# Tuning a minibinder against Gar1

The target is the H/ACA RNA-protein complex protein Gar1 from Ignisphaera.

Target sequence: MVWQYCFCGVTSLTTKPLGSVIHVTKSNYVIVKLSESHELPHVGVEVVNANNEVIGKVIDIIGPTAQPFAVIKPLKHTVTSLLKPTSFLFYRIPRKSGKKGRRHEL

Starting binder sequence: SEKIEELLKIIAEILEEIENDGKIKWYAGKTSTISVTSESFERAFELLKSGKLSSKDEEQQKYIIKFIEILYDIINQ

Predicted structure:
């Protein structure tokens, strides 16, 4: 019973596919070929790997609309040393607030 | 390398769409797009080859130049 209230009241982040890493620049930016997605990430969204580890943030969206790219500023310089070409990344966005979950008290 | 081959494929797809439609839509941040023509793309490659990467161009041109700066960095690493 208590655990149900906790889950109902918790606002979580939604993880969405971003794309695959194609390059890490000499200036230590991560370039991601965006996946075939109907949604674009907002500039400033948090980027994570498959293990839900934070990589950094999207700082720009560039390139053709049919094949866009994201420029990622890494959280730390050392994060990029573990990225390989073809590494698949994700981004996190807030879900809508769980207003219904907070109102459901019993 | 595999990353250079992937970039060449992307460049080829860009050039194909410009050949077919005369232009390609290009992201200029999250909510804006611009039209990129063969002339715009060719000038971008000339700037890359000459090493004269300048941001004195119009606002929309900066997004083309930023993409080219990234390509240049990849090619010259």

All structures and mutation effects here are computational predictions, not measurements.

## 1. What do Leu7 to Phe, Tyr27 to Glu and Ile70 to His do to the binder?

Prediction: Computed binding goes down, and the mutant cannot be placed reliably on Gar1. Tyr27, on the binder's first strand, originally lies against target Leu40, Ile61, Ile62, Thr65 and Pro68, while Ile70 in helix 3 meets target Ile31. More polar side chains probably suit these largely greasy patches poorly, though no single mutation can be blamed.

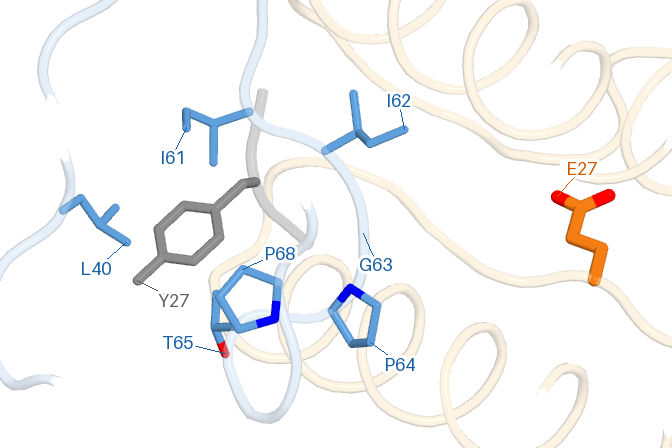
Tyr27 to Glu, overlaid on the earlier pose near target Leu40, Ile61 and Pro68, with the old side chain gray, the new one orange and target residues blue. Here and below, any dashes link polar atoms that lie close in one sampled model; some don't hold up in repeat predictions, and the text doesn't count them.

## 2. How does the binder respond to Glu17 to Phe, Gly29 to Ser and Phe67 to Tyr?

Prediction: The combination is expected to impair binding. No dependable complex emerges, so only the old contacts offer clues. Phe67 in helix 3 rests on target Ile62, Gly63 and Phe69, and loop residue Gly29 skims target Asp60 and Ile61. An added hydroxyl could be hard to accommodate at either site.

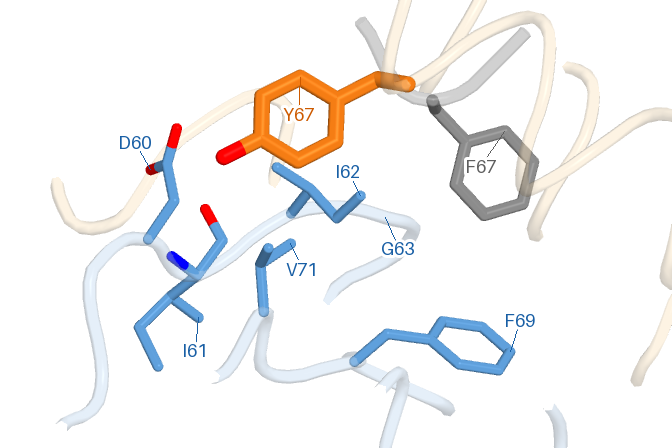
Phe67 to Tyr, overlaid on the earlier pose near target Ile62, Gly63 and Phe69.

## 3. What follows from Lys30 to Leu, Phe67 to Gln and Ile70 to Glu?

Prediction: This mutant is inferior by the score, and its placement is uncertain. Leucine's side chain cannot reproduce the hydrogen bond from loop residue Lys30 to target His42. The other mutations make helix 3 more polar where it faces target Ile31, Ile62 and Phe69, plausibly sacrificing hydrophobic packing.

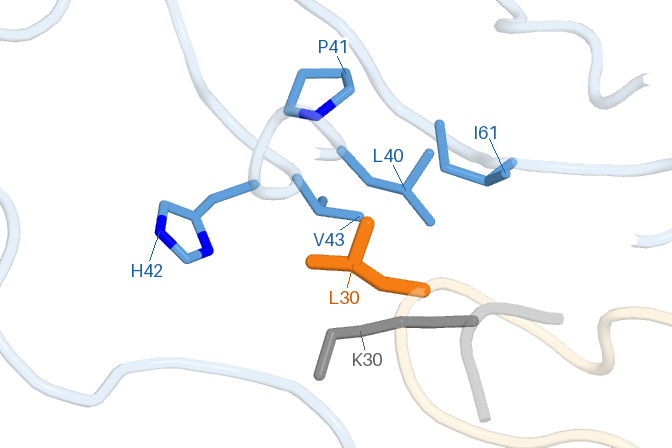
Lys30 to Leu beside target Leu40, His42 and Val43.

## 4. What happens with Trp26 to Phe in the first strand?

Prediction: Computed binding goes up, and this mutant becomes the working design. Phenylalanine covers target Gly63 and Pro64 just as tryptophan does, so the smaller ring may simply fit more comfortably. Elsewhere, binder Glu6 and Ile10 gain packing against target Lys33 and Gln67, respectively, while binder Asp73 stops packing against target Lys26.

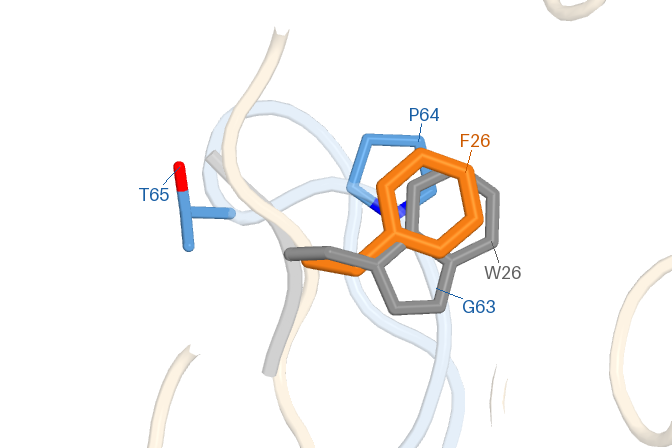
Trp26 to Phe beside target Gly63, Pro64 and Thr65.

## 5. Does Phe45 to Val in helix 2 make a difference?

Prediction: Computed binding stays about level, so the working design keeps Phe45. Neither side chain has a lasting contact with Gar1, which probably explains the tolerance. Some packing appears elsewhere, including binder Ile74 against target Ile22, without an evident benefit.

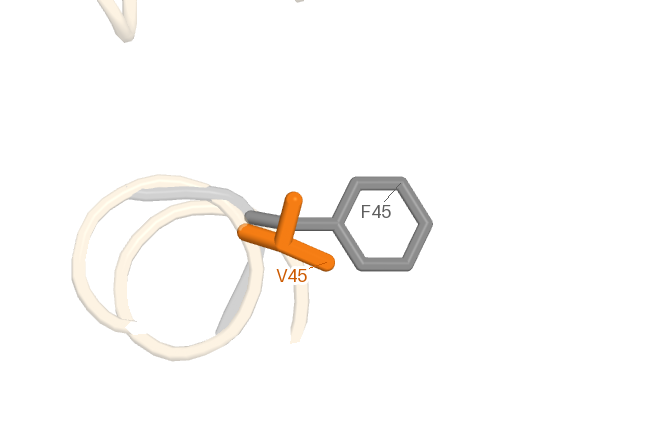
Phe45 to Val, with no target residue near enough to draw.

## 6. What about Lys25 to Asn in the first strand?

Prediction: The mutant is comparable by the score and is not kept. Both residues form a backbone hydrogen bond with target Thr65, although asparagine gives up lysine's packing there. Binder Ile10 also loses contact with target Gln67 and Phe69. Position 25 appears to contribute mainly through its backbone.

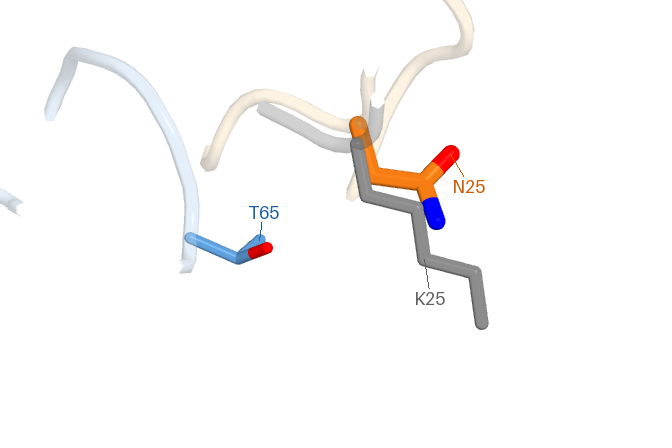
Lys25 to Asn beside target Thr65.

## 7. How do Lys3 to Ser and Leu7 to Ala fare in helix 1?

Prediction: The pair is predicted to improve binding, and both join the working design. Lys3 only grazes target Ile22 and His23, whereas Ser3 hydrogen-bonds to the backbone of that isoleucine. Ala7 gives up leucine's faint contact with the same residue. Shorter side chains may let the helix settle more closely, though their separate contributions are unknown.

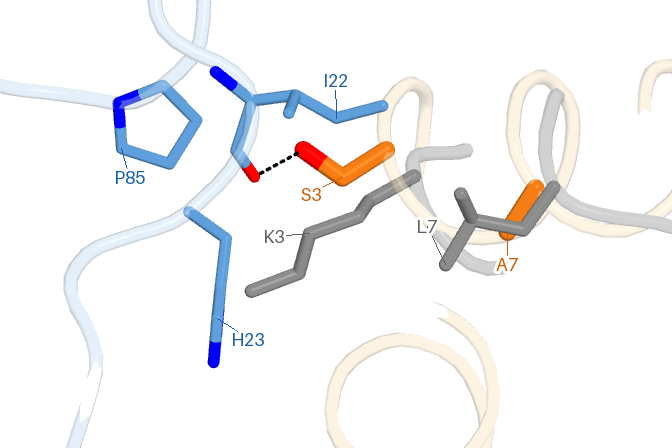
Lys3 to Ser and Leu7 to Ala near target Ile22, His23 and Pro85.

## 8. What comes of Ile10 to Val, Lys25 to Pro, Gly29 to Ala and Ile70 to Leu?

Prediction: Computed binding goes down sharply. In the working design, Gly29 makes a backbone hydrogen bond with target Ile61, and Ala29 loses it. Val10, Pro25 and Leu70 still reach target Phe69, Thr65 and Ile31, respectively, but binder Ser3 loses its hydrogen bond. The loop may need glycine's flexibility, although proline could also strain the strand.

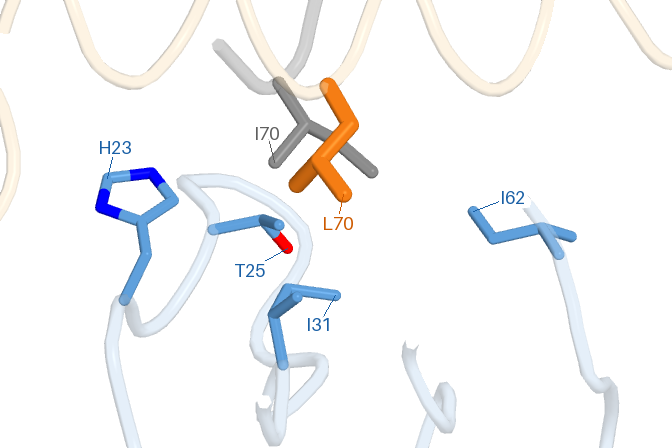
Ile70 to Leu among target His23, Thr25, Ile31 and Ile62.

## 9. What is the effect of Asp73 to Val in helix 3?

Prediction: The mutation is expected to impair binding, so Asp73 stays. Aspartate rests against target His23, which valine hardly reaches. Binder Ser3 also loses its hydrogen bond to target Ile22, although binder Lys30 gains contact with target Leu40. A polar side chain seems a more suitable neighbour for the histidine.

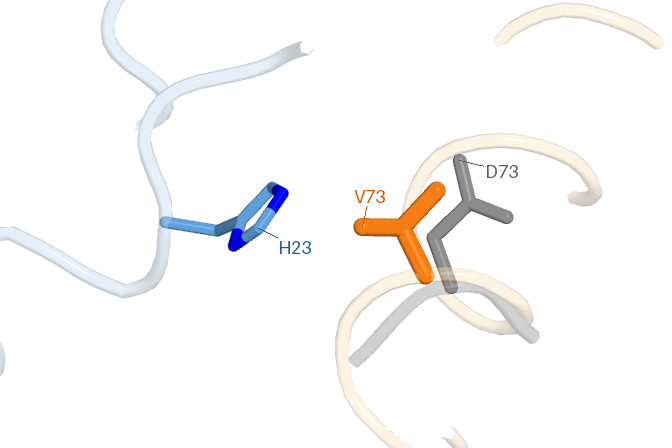
Asp73 to Val beside target His23.

## 10. Where do Lys9 to Arg, Ile14 to Val and Asp73 to Ser lead?

Prediction: The mutant is superior by the score, and all three mutations carry forward. Ser73 keeps the contact with target His23 and adds a hydrogen bond, a plausible source of the gain. The helix 1 changes look less helpful: Arg9 brings positive charge near target Lys33, and Val14 touches target Pro64 more lightly than isoleucine does. Still, the result belongs to the trio.

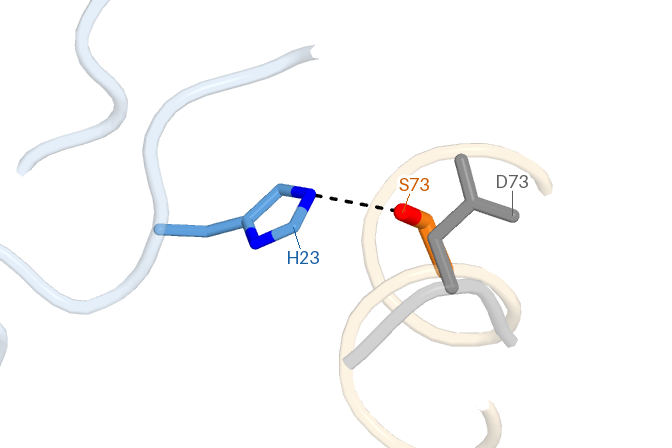
Asp73 to Ser beside target His23.

## 11. What happens with Tyr27 to Phe, Lys30 to Ser and Ser55 to Glu?

Prediction: Computed binding goes up, and the working design takes all three. Phe27 preserves tyrosine's packing and its backbone hydrogen bond with target Gly63, suggesting that the hydroxyl is dispensable. Ser30 stays against target His42 but trades lysine's hydrogen bond there for one to the backbone of target Val43, perhaps anchoring the loop more closely. Loop position 55 makes no lasting target contact either way.

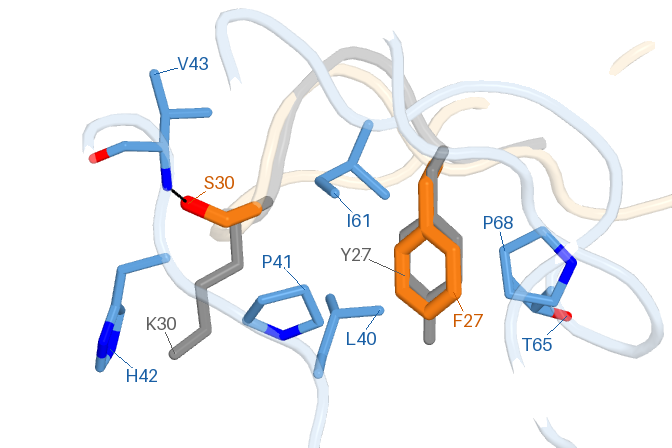
Tyr27 to Phe and Lys30 to Ser near target Leu40, His42, Val43 and Pro68.

## 12. How do Phe26 to His, Phe27 to Trp, Ser30 to Asp and Tyr63 to Phe perform?

Prediction: They are expected to impair binding severely, and no trustworthy bound arrangement emerges. His26 is more polar than the ring it replaces on target Pro64, Trp27 is bulkier, and Asp30 adds charge where serine bonds to target Val43. In helix 3, Phe63 lacks the hydroxyl with which tyrosine can bond to target Asp60. Any of these could contribute.

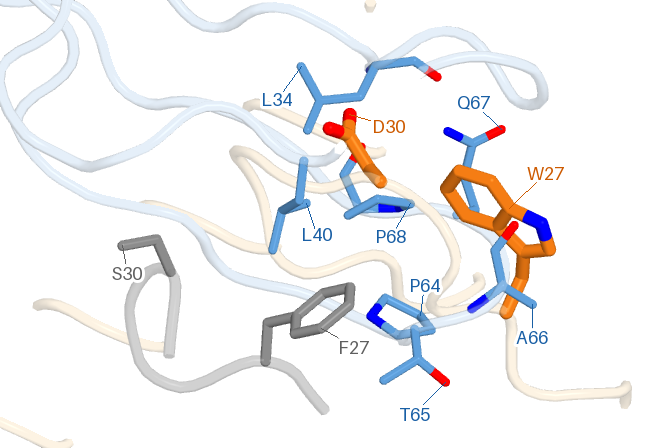
Phe27 to Trp and Ser30 to Asp, overlaid on the earlier pose with target Leu40, Pro64, Thr65 and Pro68.

## 13. What does Ile10 to Val do alone?

Prediction: Computed binding is essentially unchanged, and the working design keeps Ile10. This helix 1 position holds its contact with target Phe69 while exchanging target Gln67 for Pro64. Binder Phe67 loses its own contact with target Phe69. Either branched hydrophobic residue appears adequate here.

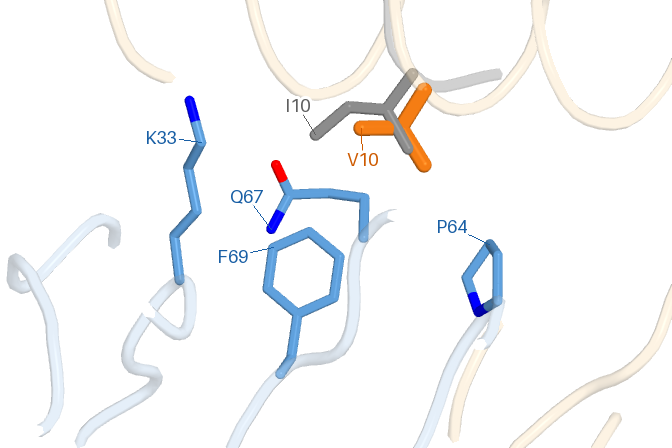
Ile10 to Val among target Lys33, Pro64, Gln67 and Phe69.

## 14. What about Gly29 to Arg, Thr33 to Ser, Ile70 to Glu and Leu71 to Gly?

Prediction: This mutant is far inferior by the score, with no reliable placement on Gar1. Arginine may crowd the loop where Gly29 bonds to target Ile61, and Glu70 puts charge where isoleucine meets target Ile31 and Ile62. Gly71 could also destabilize helix 3. Thr33, on the second strand, only brushes target Thr65 and seems a less likely cause.

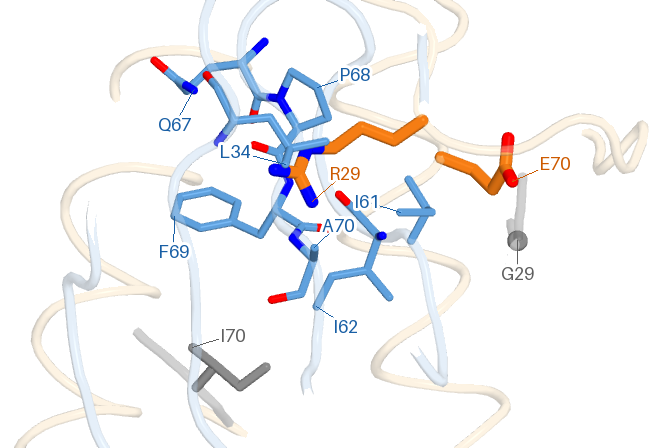
Gly29 to Arg and Ile70 to Glu, overlaid on the earlier pose with target Ile61, Ile62 and Phe69.

## 15. What results from Ser3 to Asp, Phe26 to Trp, Phe27 to Tyr and Ser30 to Lys?

Prediction: Computed binding falls steeply. The two restored aromatic residues keep their contacts, but Lys30 touches target Val43 without serine's hydrogen bond. Asp3 loses the packing against target Ile22, and binder Glu6 stops packing against target Ile22 and Lys33. The decline fits the earlier gains at these positions, though it cannot be divided among them.

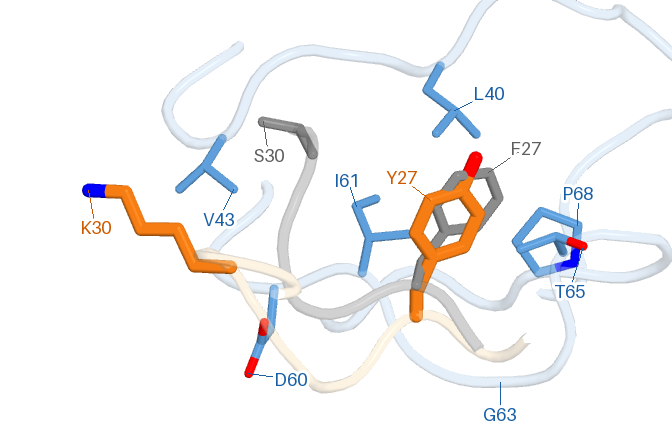
Phe27 to Tyr and Ser30 to Lys near target Leu40, Val43, Ile61 and Pro68.

## 16. How does Ile10 to Val combine with Gly29 to Ala?

Prediction: The pair is predicted to impair binding greatly, leaving the complex uncertain. Because Val10 alone is about neutral in this same working design, Ala29 is the likely cause. Even a methyl group may disturb the backbone shape that lets Gly29 hydrogen-bond to target Ile61.

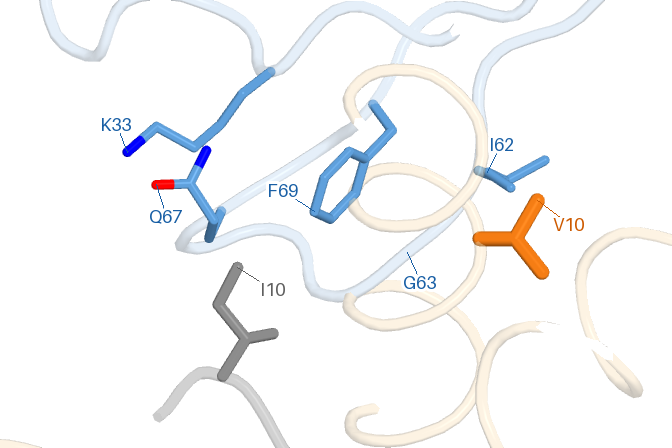
Ile10 to Val, overlaid on the earlier pose near target Lys33, Gln67 and Phe69.

## 17. What do Ile10 to Val, Lys25 to Glu, Ser35 to Thr and Leu71 to Met do together?

Prediction: Computed binding goes up, and all four enter the working design. In helix 3, Met71 reaches target Phe69, whereas leucine has no lasting target contact. Its flexible side chain may suit that ring, which binder Phe67 no longer touches. Val10 meets target Pro64 and Phe69, Glu25 keeps the backbone bond with target Thr65, and Thr35 on the second strand stays out of the interface. Methionine is an appealing explanation, but it is not tested alone.

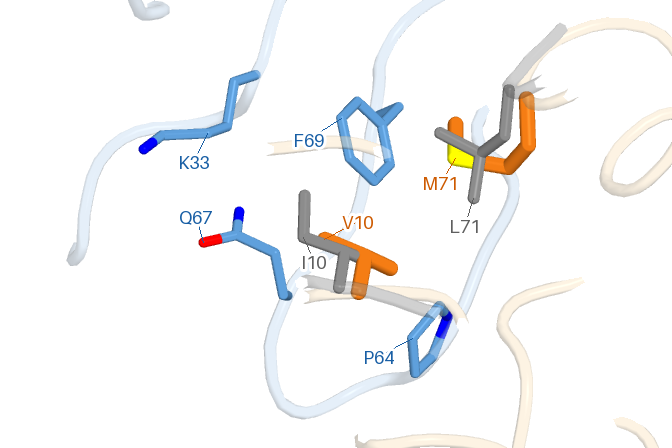
Ile10 to Val and Leu71 to Met near target Pro64, Gln67 and Phe69.

## 18. How do Glu25 to Ile, Phe67 to Met and Gln77 to Arg fare?

Prediction: The mutant is markedly inferior by the score and has no dependable bound structure. Phe67 sits against target Gly63 and Pro64 in the working design, and methionine may be a poor substitute for its flat ring. Effects from position 25, backbone-bonded to target Thr65, or position 77, just within reach of target His23, cannot be excluded.

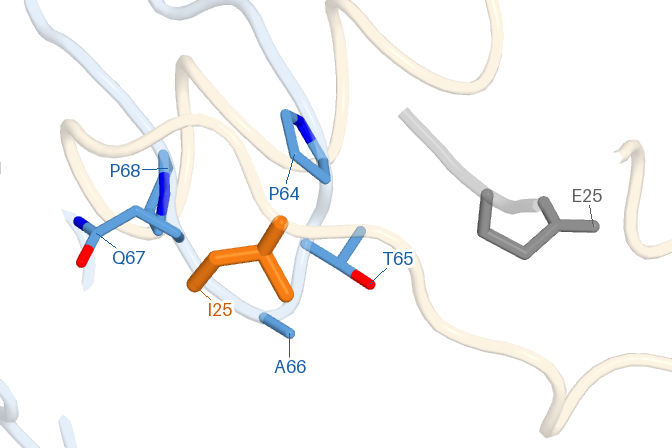
Glu25 to Ile, overlaid on the earlier pose near target Pro64, Thr65 and Ala66.

## What does Gar1 want from a binder?

The best design is mutant 17, which has a confidently modelled interface and is far superior to the start by the score.

Final binder sequence: SESIEEALRVIAEVLEEIENDGKIEFFAGSTSTITVTSESFERAFELLKSGKLSEKDEEQQKYIIKFIEIMYSIINQ

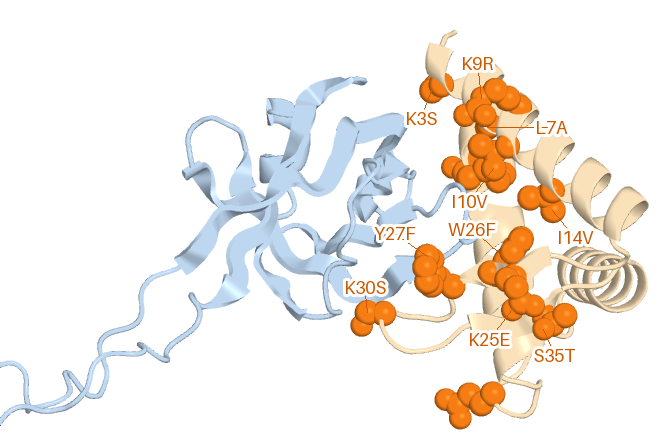
The final complex, with Gar1 pale blue, the binder pale orange and side chains that differ from the start as orange spheres.

The predictions favor a binder strand and loop that pair with the target's backbone: binder positions 25, 27 and 29 hydrogen-bond to target Thr65, Gly63 and Ile61. Position 25 accepts lysine, asparagine or glutamate, while position 29 appears to need glycine. Phenylalanine is preferred at 26, over target Gly63 and Pro64, and suits 27, against target Leu40, Ile61 and Pro68.

Around this core, the predictions favor hydrophobic helix faces. Binder Val10 or Ile10 and Met71 meet target Phe69, binder Phe67 covers target Gly63 and Pro64, and binder Ile70 lies on target Ile31 and Ile62. Polar residues suit the rim, with serines at binder positions 3, 30 and 73 beside target Ile22, Val43 and His23. Binder Tyr63 and Lys66 engage target Asp60, and binder Glu6 pairs with target Lys33, though none of these three is tested alone.

The predictions argue against replacing binder Gly29 or putting valine at 73. With less certainty, because the mutations come in groups, they also discourage charge at 27 or 70, tryptophan at 27, and any of the tested replacements for Phe67.